Antibody substitutions against the C2 domain of extended synaptotagmin-3

The starting design is an antibody Fv that sits across the strands and a short helix of a C2 domain from Xenopus tropicalis extended synaptotagmin-3. All structures and outcomes here are predictions, with no binding measurements behind them.

Starting design: VH: QVQLQESGPGLVKPSETLSLTCTVSGFSVSNYDLHWVRQAPGKGLEWLGVIVKNGWTAYNTPFTSRLTISVDTSKNQFSLKLSSVTAADTAVYYCARATEEVLDHWGQGTLVTVSS VL: EIVLTQSPDFQSVTPKEKVTITCRASQSVPWELHWYQQKPDQSPKLLIKHAVFLASGIPSRFSGSGSGTDFTLTINSLEAEDAATYYCQQSQSNVWTFGQGTKLEIK

Target: MTGEVEVSVRYASLRRCLVVLINSCRNLIQCSSNGADPYVRIYLLPDRKWSGRKKTSVKRKTLNPQYNERFEFLVSQEEAKKRMLDVAVKNNRGFGSHERKELGKVLVDLSCDDLVKGFTKWF

Predicted starting complex, target first:
């Protein structure tokens, strides 16, 4: 990954949902045009359907966006621990522009022993 | 406009059951997690429990044997029953709605006094 | 049970000053820490959600910071209407808890 994304994850056991917070990115690569307008897109694998896609807002003209955006996936804890998050940082630049769309991608492993307490990591 | 309003007796005798109803408007009780919080006179806030929109409940540890929270979707209400009350249960009782695990709307509160 | 300890319990403050209130959790609550304001004889009102986000309609002089176990509510340039009791609350566990409260009074 040419930049980093900070992701926080926990499982809300009573509400039976996986909580994902996209905090920020840092040191993103500059696109071939002048800068980047990054956003983050998330799937809870193996679901790659458009209906399961989550995304942050777009932050304009920054390589170090701050998001602090929270997403929830309705899934059991047992099932969540078998899955991975597909986290991609994308560039939302220009009408008709042929700029680099994807700035980085990471798979976040959810097989943590204590997903209820959760974790925060830079990827 | 979202509103919540507590109702019930203001005076309850020791050893009896405290029973309160929260009537809501501007949303359906079936779509939100619904909480009760109380505050003894001059004291801080004490979380009592929740009924989650999926029907599950969780209660604060001291109340697990005495507290019941339930929902009545036909009346758009939810309620609290606290059995075997003592003077220590004298408090203002608030109902509240949660969104994303924050209590974003609160009732006005109702004082319940436990006295013989 | 996650215990939230606020500091100070009470503070007498002068208008226009910066006020800092802390909340320390006995266990990690990475970002599920929220702040409420309660004015005398009123219901609590949500101020800050998820450690750092202003609730709708809350003035920008309020801010939240921190993560994990140590959290701070800051009021930049205190106004007279900010005299109230402030509570932190965690939603990390299935059993929610409030801090004991911090009462601010105007000198």
């Amino acid at each position: 990954m040419t930049g980093e994304v900070e992701v926080s994850v926990r499982y809300a056991s009573l509400r039976r949902c996986l909580v994902v917070l996209i905090n920020s990115c840092r040191n993103l690569i500059q696109c071939s045009s002048n800068g980047a307008d990054p956003y983050v897109r998330i799937y809870l694998l193996p679901d790659r359907k458009w209906s399961g896609r989550k995304k942050t807002s777009v932050k304009r003209k920054t390589l170090n966006p701050q998001y602090n955006e929270r997403f929830e996936f309705l899934v059991s804890q047992e099932e969540a621990k078998k899955r991975m998050l597909d986290v991609a940082v994308k560039n939302n630049r220009g009408f008709g522009s042929h700029e680099r769309k994807e700035l980085g991608k990471v798979l976040v492993d959810l097989s943590c022993d204590d997903l209820v307490k959760g974790f925060t990591k830079w990827f | 406009q979202v509103q919540l309003q507590e109702s019930g007796p203001g005076l309850v005798k020791p050893s009896e059951t405290l029973s309160l109803t929260c009537t809501v408007s501007g949303f359906s009780v079936s779509n939100y997690d619904l909480h009760w919080v109380r505050q003894a006179p001059g004291k801080g806030l004490e979380w009592l429990g929740v009924i989650v929109k999926n029907g599950w409940t969780a209660y604060n540890t001291p109340f697990t044997s005495r507290l019941t929270i339930s929902v009545d979707t036909s009346k758009n209400q939810f309620s609290l029953k606290l059995s075997s009350v003592t003077a220590a249960d004298t408090a203002v009782y608030y109902c509240a709605r949660a969104t994303e695990e924050v209590l974003d709307h609160w009732g006005q509160g109702t004082l319940v006094t436990v006295s013989s | 049970e996650i215990v939230l300890t606020q500091s100070p319990d009470f503070q007498s403050v002068t208008p226009k000053e910066k006020v800092t209130i802390t909340c320390r959790a006995s266990q990690s609550v990475p970002w599920e820490l929220h702040w409420y304001q309660q004015k005398p004889d009123q219901s609590p009102k949500l101020l800050i959600k998820h450690a750092v986000f202003l609730a709708s309609g809350i003035p920008s002089r309020f801010s939240g910071s921190g993560s994990g176990t140590d959290f701070t509510l800051t009021i930049n340039s205190l106004e007279a209407e900010d005299a109230a009791t402030y509570y932190c609350q965690q939603s990390q566990s299935n059993v929610w808890t409030f801090g004991q409260g911090t009462k601010l009074e105007i000198k």

Numbering is sequential along each chain. At the target's helix, heavy-chain Val52 and Trp56 and light-chain Asn94 gather around Leu14, while heavy-chain Asp33 and Glu101 form salt bridges with Arg15. On the target's strands, Arg10 and Arg70 pair with heavy-chain Glu101 and light-chain Glu32. Each variant is compared with the parent sequence, meaning the best design up to that point.

1. What does light-chain Q92Y do in CDR-L3, where glutamine hydrogen-bonds to target Arg10 and the backbone of target Val116? It is predicted to be damaging, and the parent sequence stays. The variant cannot be placed reliably, but a rigid ring probably cannot reproduce the amide's hydrogen bonds.

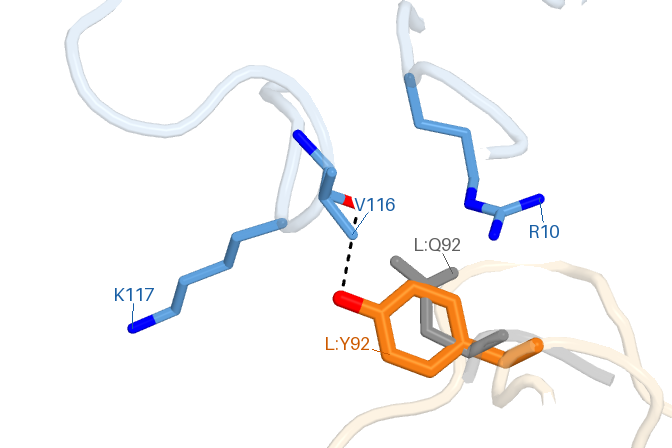
Light-chain Q92Y is shown with the old side chain gray, the new one orange, and target Arg10, Val116 and Lys117 blue. Here and below, any dashes link polar atoms that lie close in one sampled model; the discussion ignores those that don't recur across predictions.

2. How does light-chain E32R fare, replacing the CDR-L1 glutamate that bridges to target Arg10 and Arg70? The prediction is that it is damaging. Its new contacts are uncertain, though a positive side chain would likely repel the arginines that glutamate attracts.

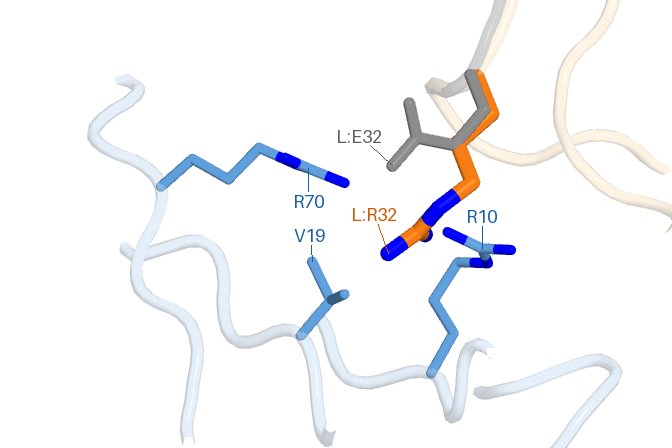
Light-chain E32R is laid onto the parent's pose beside target Arg10, Val19 and Arg70.

3. What about light-chain Q92F, at the glutamine linking target Arg10 and Val116? This too is predicted to be damaging. No dependable binding geometry emerges, but phenylalanine's inability to form side-chain hydrogen bonds is a plausible cause.

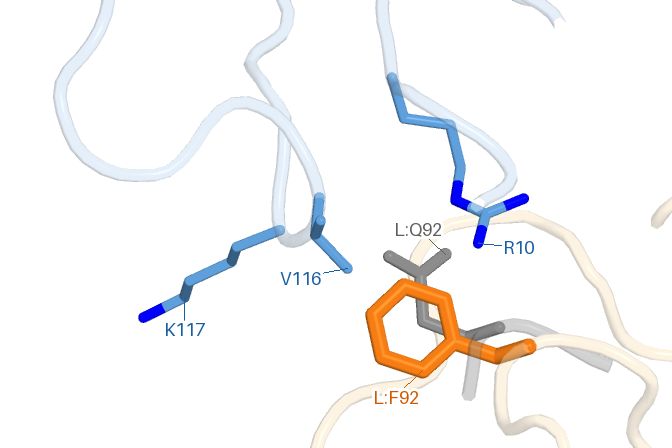
Light-chain Q92F appears with target Arg10, Val116 and Lys117.

4. What follows from heavy-chain A58I, at a CDR-H2 alanine that only grazes target Leu14? The substitution is predicted to be damaging, so alanine remains. The model leaves the variant's placement unsettled; there may be too little room for a branched side chain.

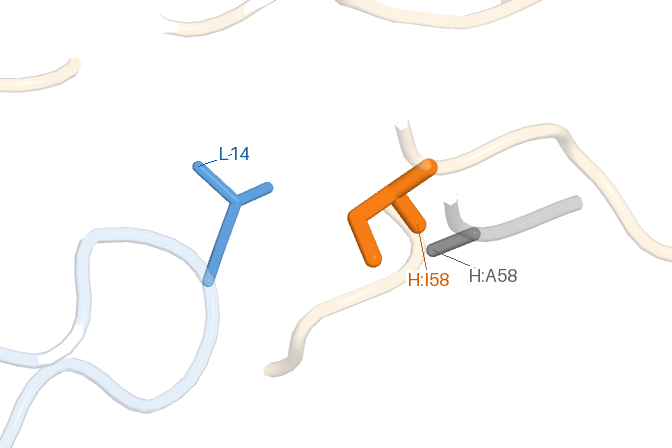
Heavy-chain A58I is shown next to target Leu14.

5. What is the effect of light-chain W31F, where the CDR-L1 tryptophan rests against target Ser8 and Arg10? It is predicted to be strongly advantageous and enters the parent sequence. Phenylalanine keeps those contacts and adds target Val9, Val19 and Leu21, and light-chain His50 also reaches that leucine. The smaller, nonpolar ring seems to fit this hydrophobic patch more closely.

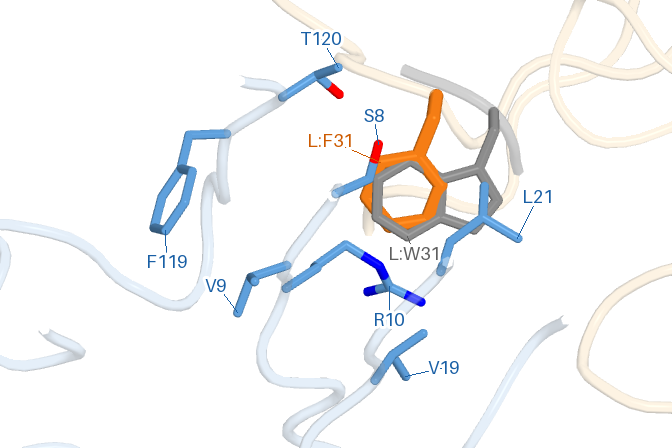
Light-chain W31F is shown among target residues including Ser8, Val9, Arg10, Val19 and Leu21.

6. How does heavy-chain E100S affect CDR-H3, where glutamate lies against target Arg70 and hydrogen-bonds to it through its own backbone? Serine is predicted to be advantageous and is carried forward. The contacts stay the same and do not explain the gain. One possibility is that it removes a negative charge near target Glu72.

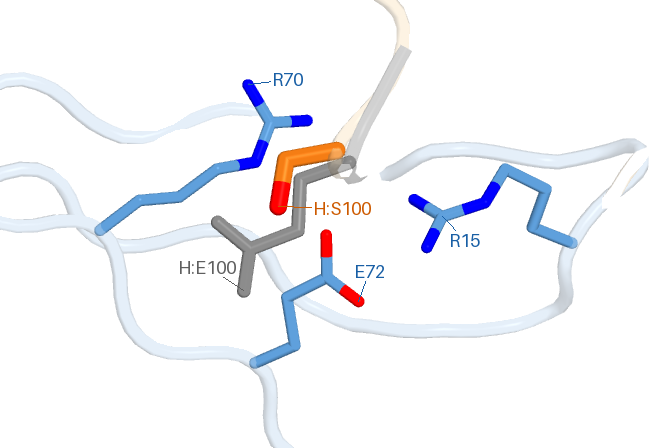
Heavy-chain E100S appears with target Arg15, Arg70 and Glu72.

7. What happens with light-chain F53N, at a CDR-L2 ring that leans on target Asn68? The variant is predicted to be advantageous and becomes the parent sequence. The new asparagine hydrogen-bonds to the backbone of target Asn68, light-chain Val52 settles against that residue, and light-chain Gln92 regains a hydrogen bond to target Arg10. Packing is lost between heavy-chain Ser100 and target Arg70, light-chain Phe31 and target Val9, and light-chain His50 and target Leu21. The added polar bonds may outweigh these losses.

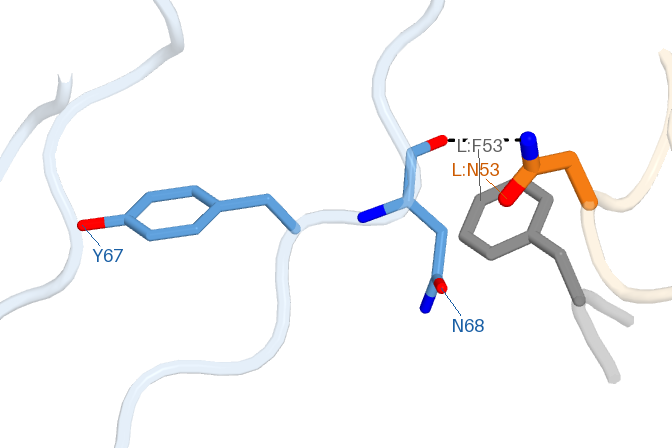
Light-chain F53N is shown beside target Tyr67 and Asn68.

8. What does light-chain F31Y do to the ring contacting target Ser8, Arg10, Val19 and Leu21? The added hydroxyl is predicted to be severely damaging. Tyrosine hydrogen-bonds to target Glu6 and touches target Leu21 and Asn23, while light-chain Gln92 loses its side-chain bonds to target Arg10 and Val116. Satisfying the hydroxyl apparently draws the ring out of place and disturbs its neighbors.

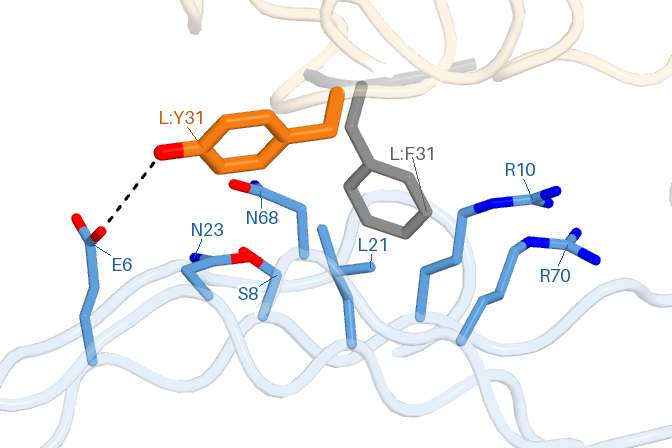
Light-chain F31Y appears among target residues including Glu6, Ser8, Arg10, Leu21 and Asn23.

9. How does heavy-chain T57I fare, at a CDR-H2 threonine in faint contact with target Leu14? It is predicted to be tolerated, with essentially no change, and is not kept. Isoleucine also just brushes that leucine, suggesting that this side chain contributes little.

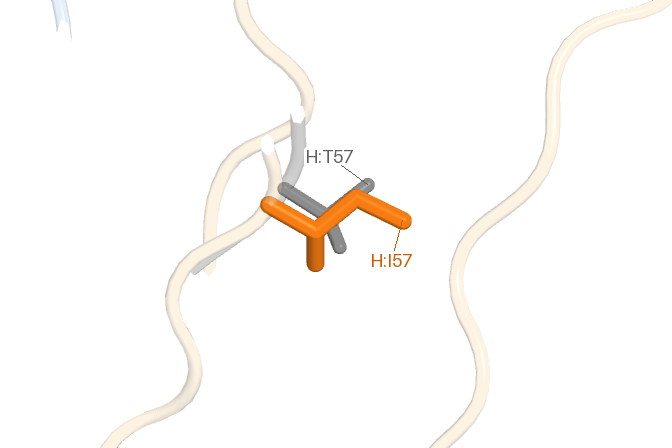
Heavy-chain T57I is shown with no target residue near enough to draw.

10. What does light-chain Q92Y do in the present parent sequence, where glutamine lies along target Arg10 and hydrogen-bonds to it and to target Val116? Here it is predicted to be strongly damaging. Tyrosine retains the packing and its backbone bond to target Arg10, and it bonds to the backbone of target Lys117. However, the amide's bonds disappear and light-chain Phe31 parts from target Arg10, losses that the new bond presumably cannot offset.

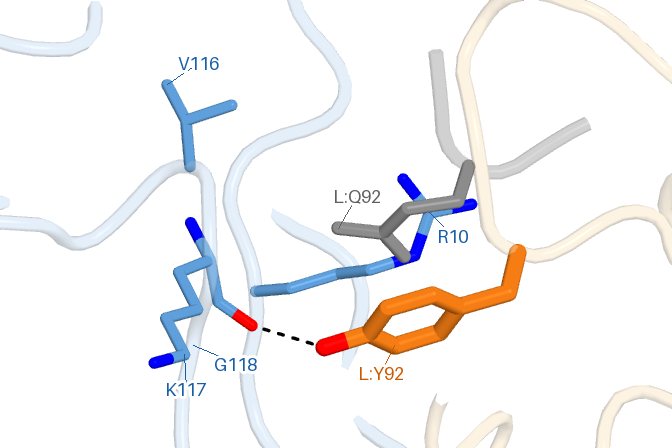
Light-chain Q92Y appears with target Arg10, Val116, Lys117 and Gly118.

11. What comes of heavy-chain S100K, at the serine whose backbone bonds to target Arg70? Lysine is predicted to be tolerated, about level with serine, which stays. It keeps that bond and adds another to the arginine's backbone. Similar results from such different residues fit the idea that glutamate's charge is the drawback here.

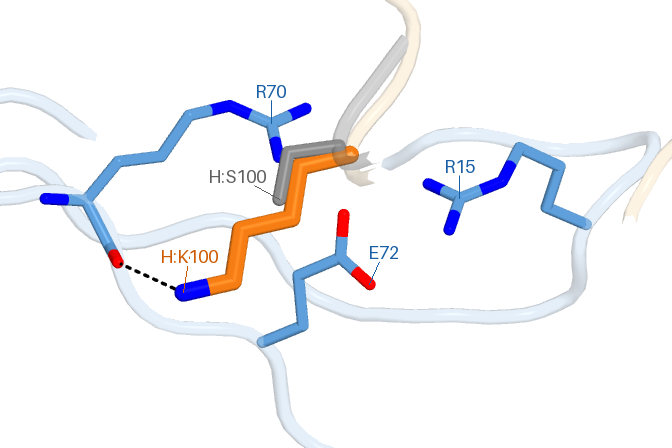
Heavy-chain S100K is shown with target Arg15, Arg70 and Glu72.

12. How does light-chain Q92K compare with the glutamine bonded to target Arg10 and Val116? The predicted effect is severely damaging. Lysine keeps only the backbone bond to target Arg10, and light-chain Phe31 loses touch with target Arg10 and Val19. Unlike an amide, lysine's charged tip cannot accept a hydrogen bond, and it probably repels the arginine.

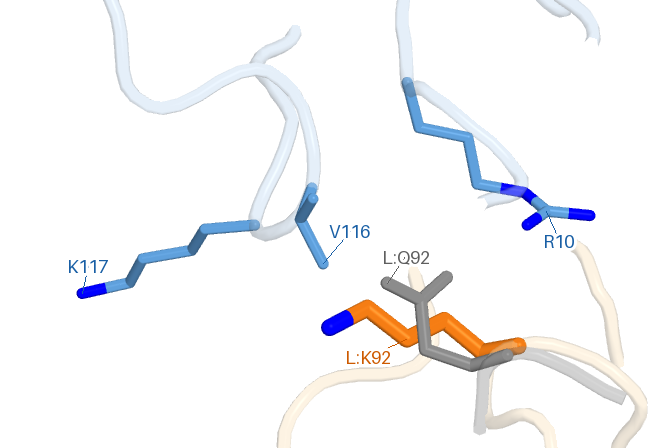
Light-chain Q92K appears beside target Arg10, Val116 and Lys117.

13. What happens with heavy-chain D33N, at the CDR-H1 aspartate paired with target Arg15? It is predicted to be highly damaging. No trustworthy pose is found, but asparagine is so close to aspartate in shape that the lost charge is the likely cause.

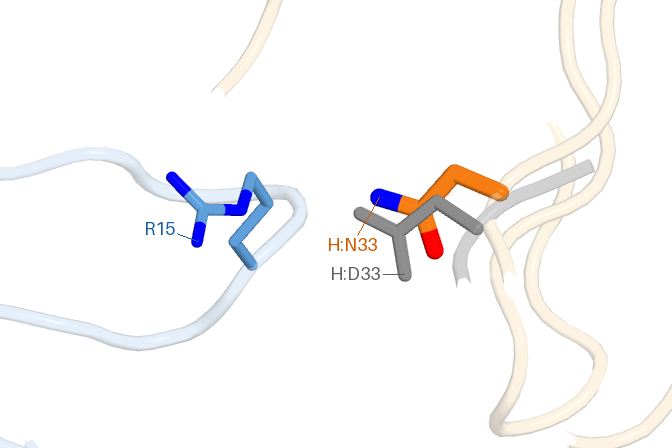
Heavy-chain D33N is shown with target Arg15.

14. What about light-chain S91G, at a CDR-L3 serine whose backbone hydrogen-bonds to target Arg10? Glycine is predicted to be damaging. It loses the bond and scarcely meets that arginine, although heavy-chain Ser100 regains packing with target Arg70. Glycine's flexibility may loosen the loop that positions the backbone.

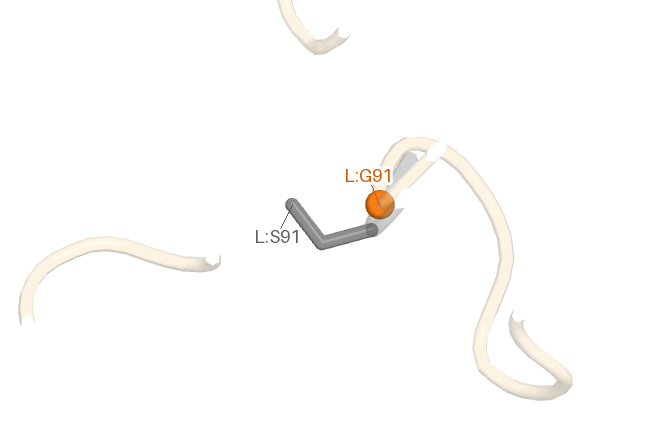
Light-chain S91G appears with no target residue close enough to draw.

15. What does light-chain F31W do, returning tryptophan to where phenylalanine touches target Ser8, Arg10, Val19 and Leu21? The reversal is predicted to be damaging. Tryptophan contacts target Ser8, Val9, Arg10 and Leu21 but misses Val19, again suggesting that the larger ring fits less well.

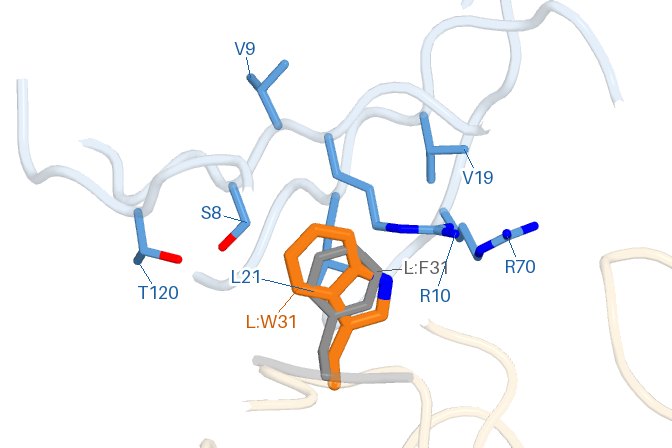
Light-chain F31W is shown among target residues including Ser8, Val9, Arg10, Val19 and Leu21.

The best design overall is variant 7, which combines heavy-chain E100S with light-chain W31F and F53N. Together they are predicted to be strongly advantageous over the start, and the interface is modelled with confidence.

Final design: VH: QVQLQESGPGLVKPSETLSLTCTVSGFSVSNYDLHWVRQAPGKGLEWLGVIVKNGWTAYNTPFTSRLTISVDTSKNQFSLKLSSVTAADTAVYYCARATSEVLDHWGQGTLVTVSS VL: EIVLTQSPDFQSVTPKEKVTITCRASQSVPFELHWYQQKPDQSPKLLIKHAVNLASGIPSRFSGSGSGTDFTLTINSLEAEDAATYYCQQSQSNVWTFGQGTKLEIK

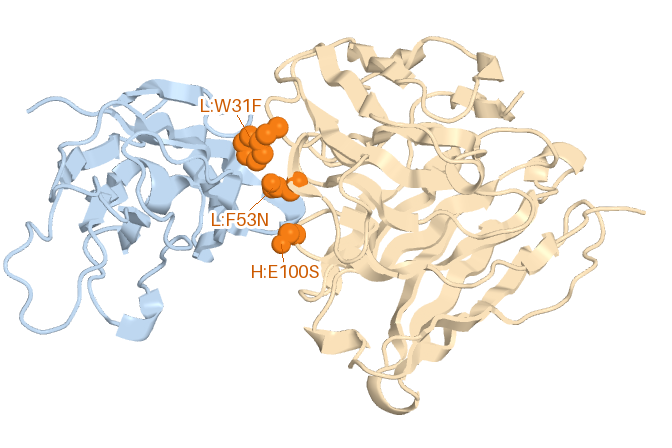
The final complex is shown with the target pale blue, the binder pale orange, and the side chains that differ from the start as orange spheres.

The predictions favor a binder that meets target Arg10, Arg15 and Arg70 with well-placed acids: heavy-chain Asp33, light-chain Glu32 and, judging from contacts alone, heavy-chain Glu101. They also favor light-chain Gln92 to link target Arg10 and Val116, light-chain Phe31 against target Val19 and Leu21, and light-chain Asn53 at the backbone of target Asn68. Heavy-chain Val52 and Trp56 cover target Leu14, though neither is varied. Heavy-chain position 100 does better with serine or lysine than with glutamate, and heavy-chain position 57 accepts threonine or isoleucine.

The predictions disfavor neutralizing heavy-chain Asp33, reversing the charge of light-chain Glu32, and enlarging heavy-chain Ala58 to isoleucine. They likewise argue against phenylalanine, tyrosine or lysine at light-chain position 92, tyrosine or tryptophan at light-chain position 31, and glycine at light-chain position 91.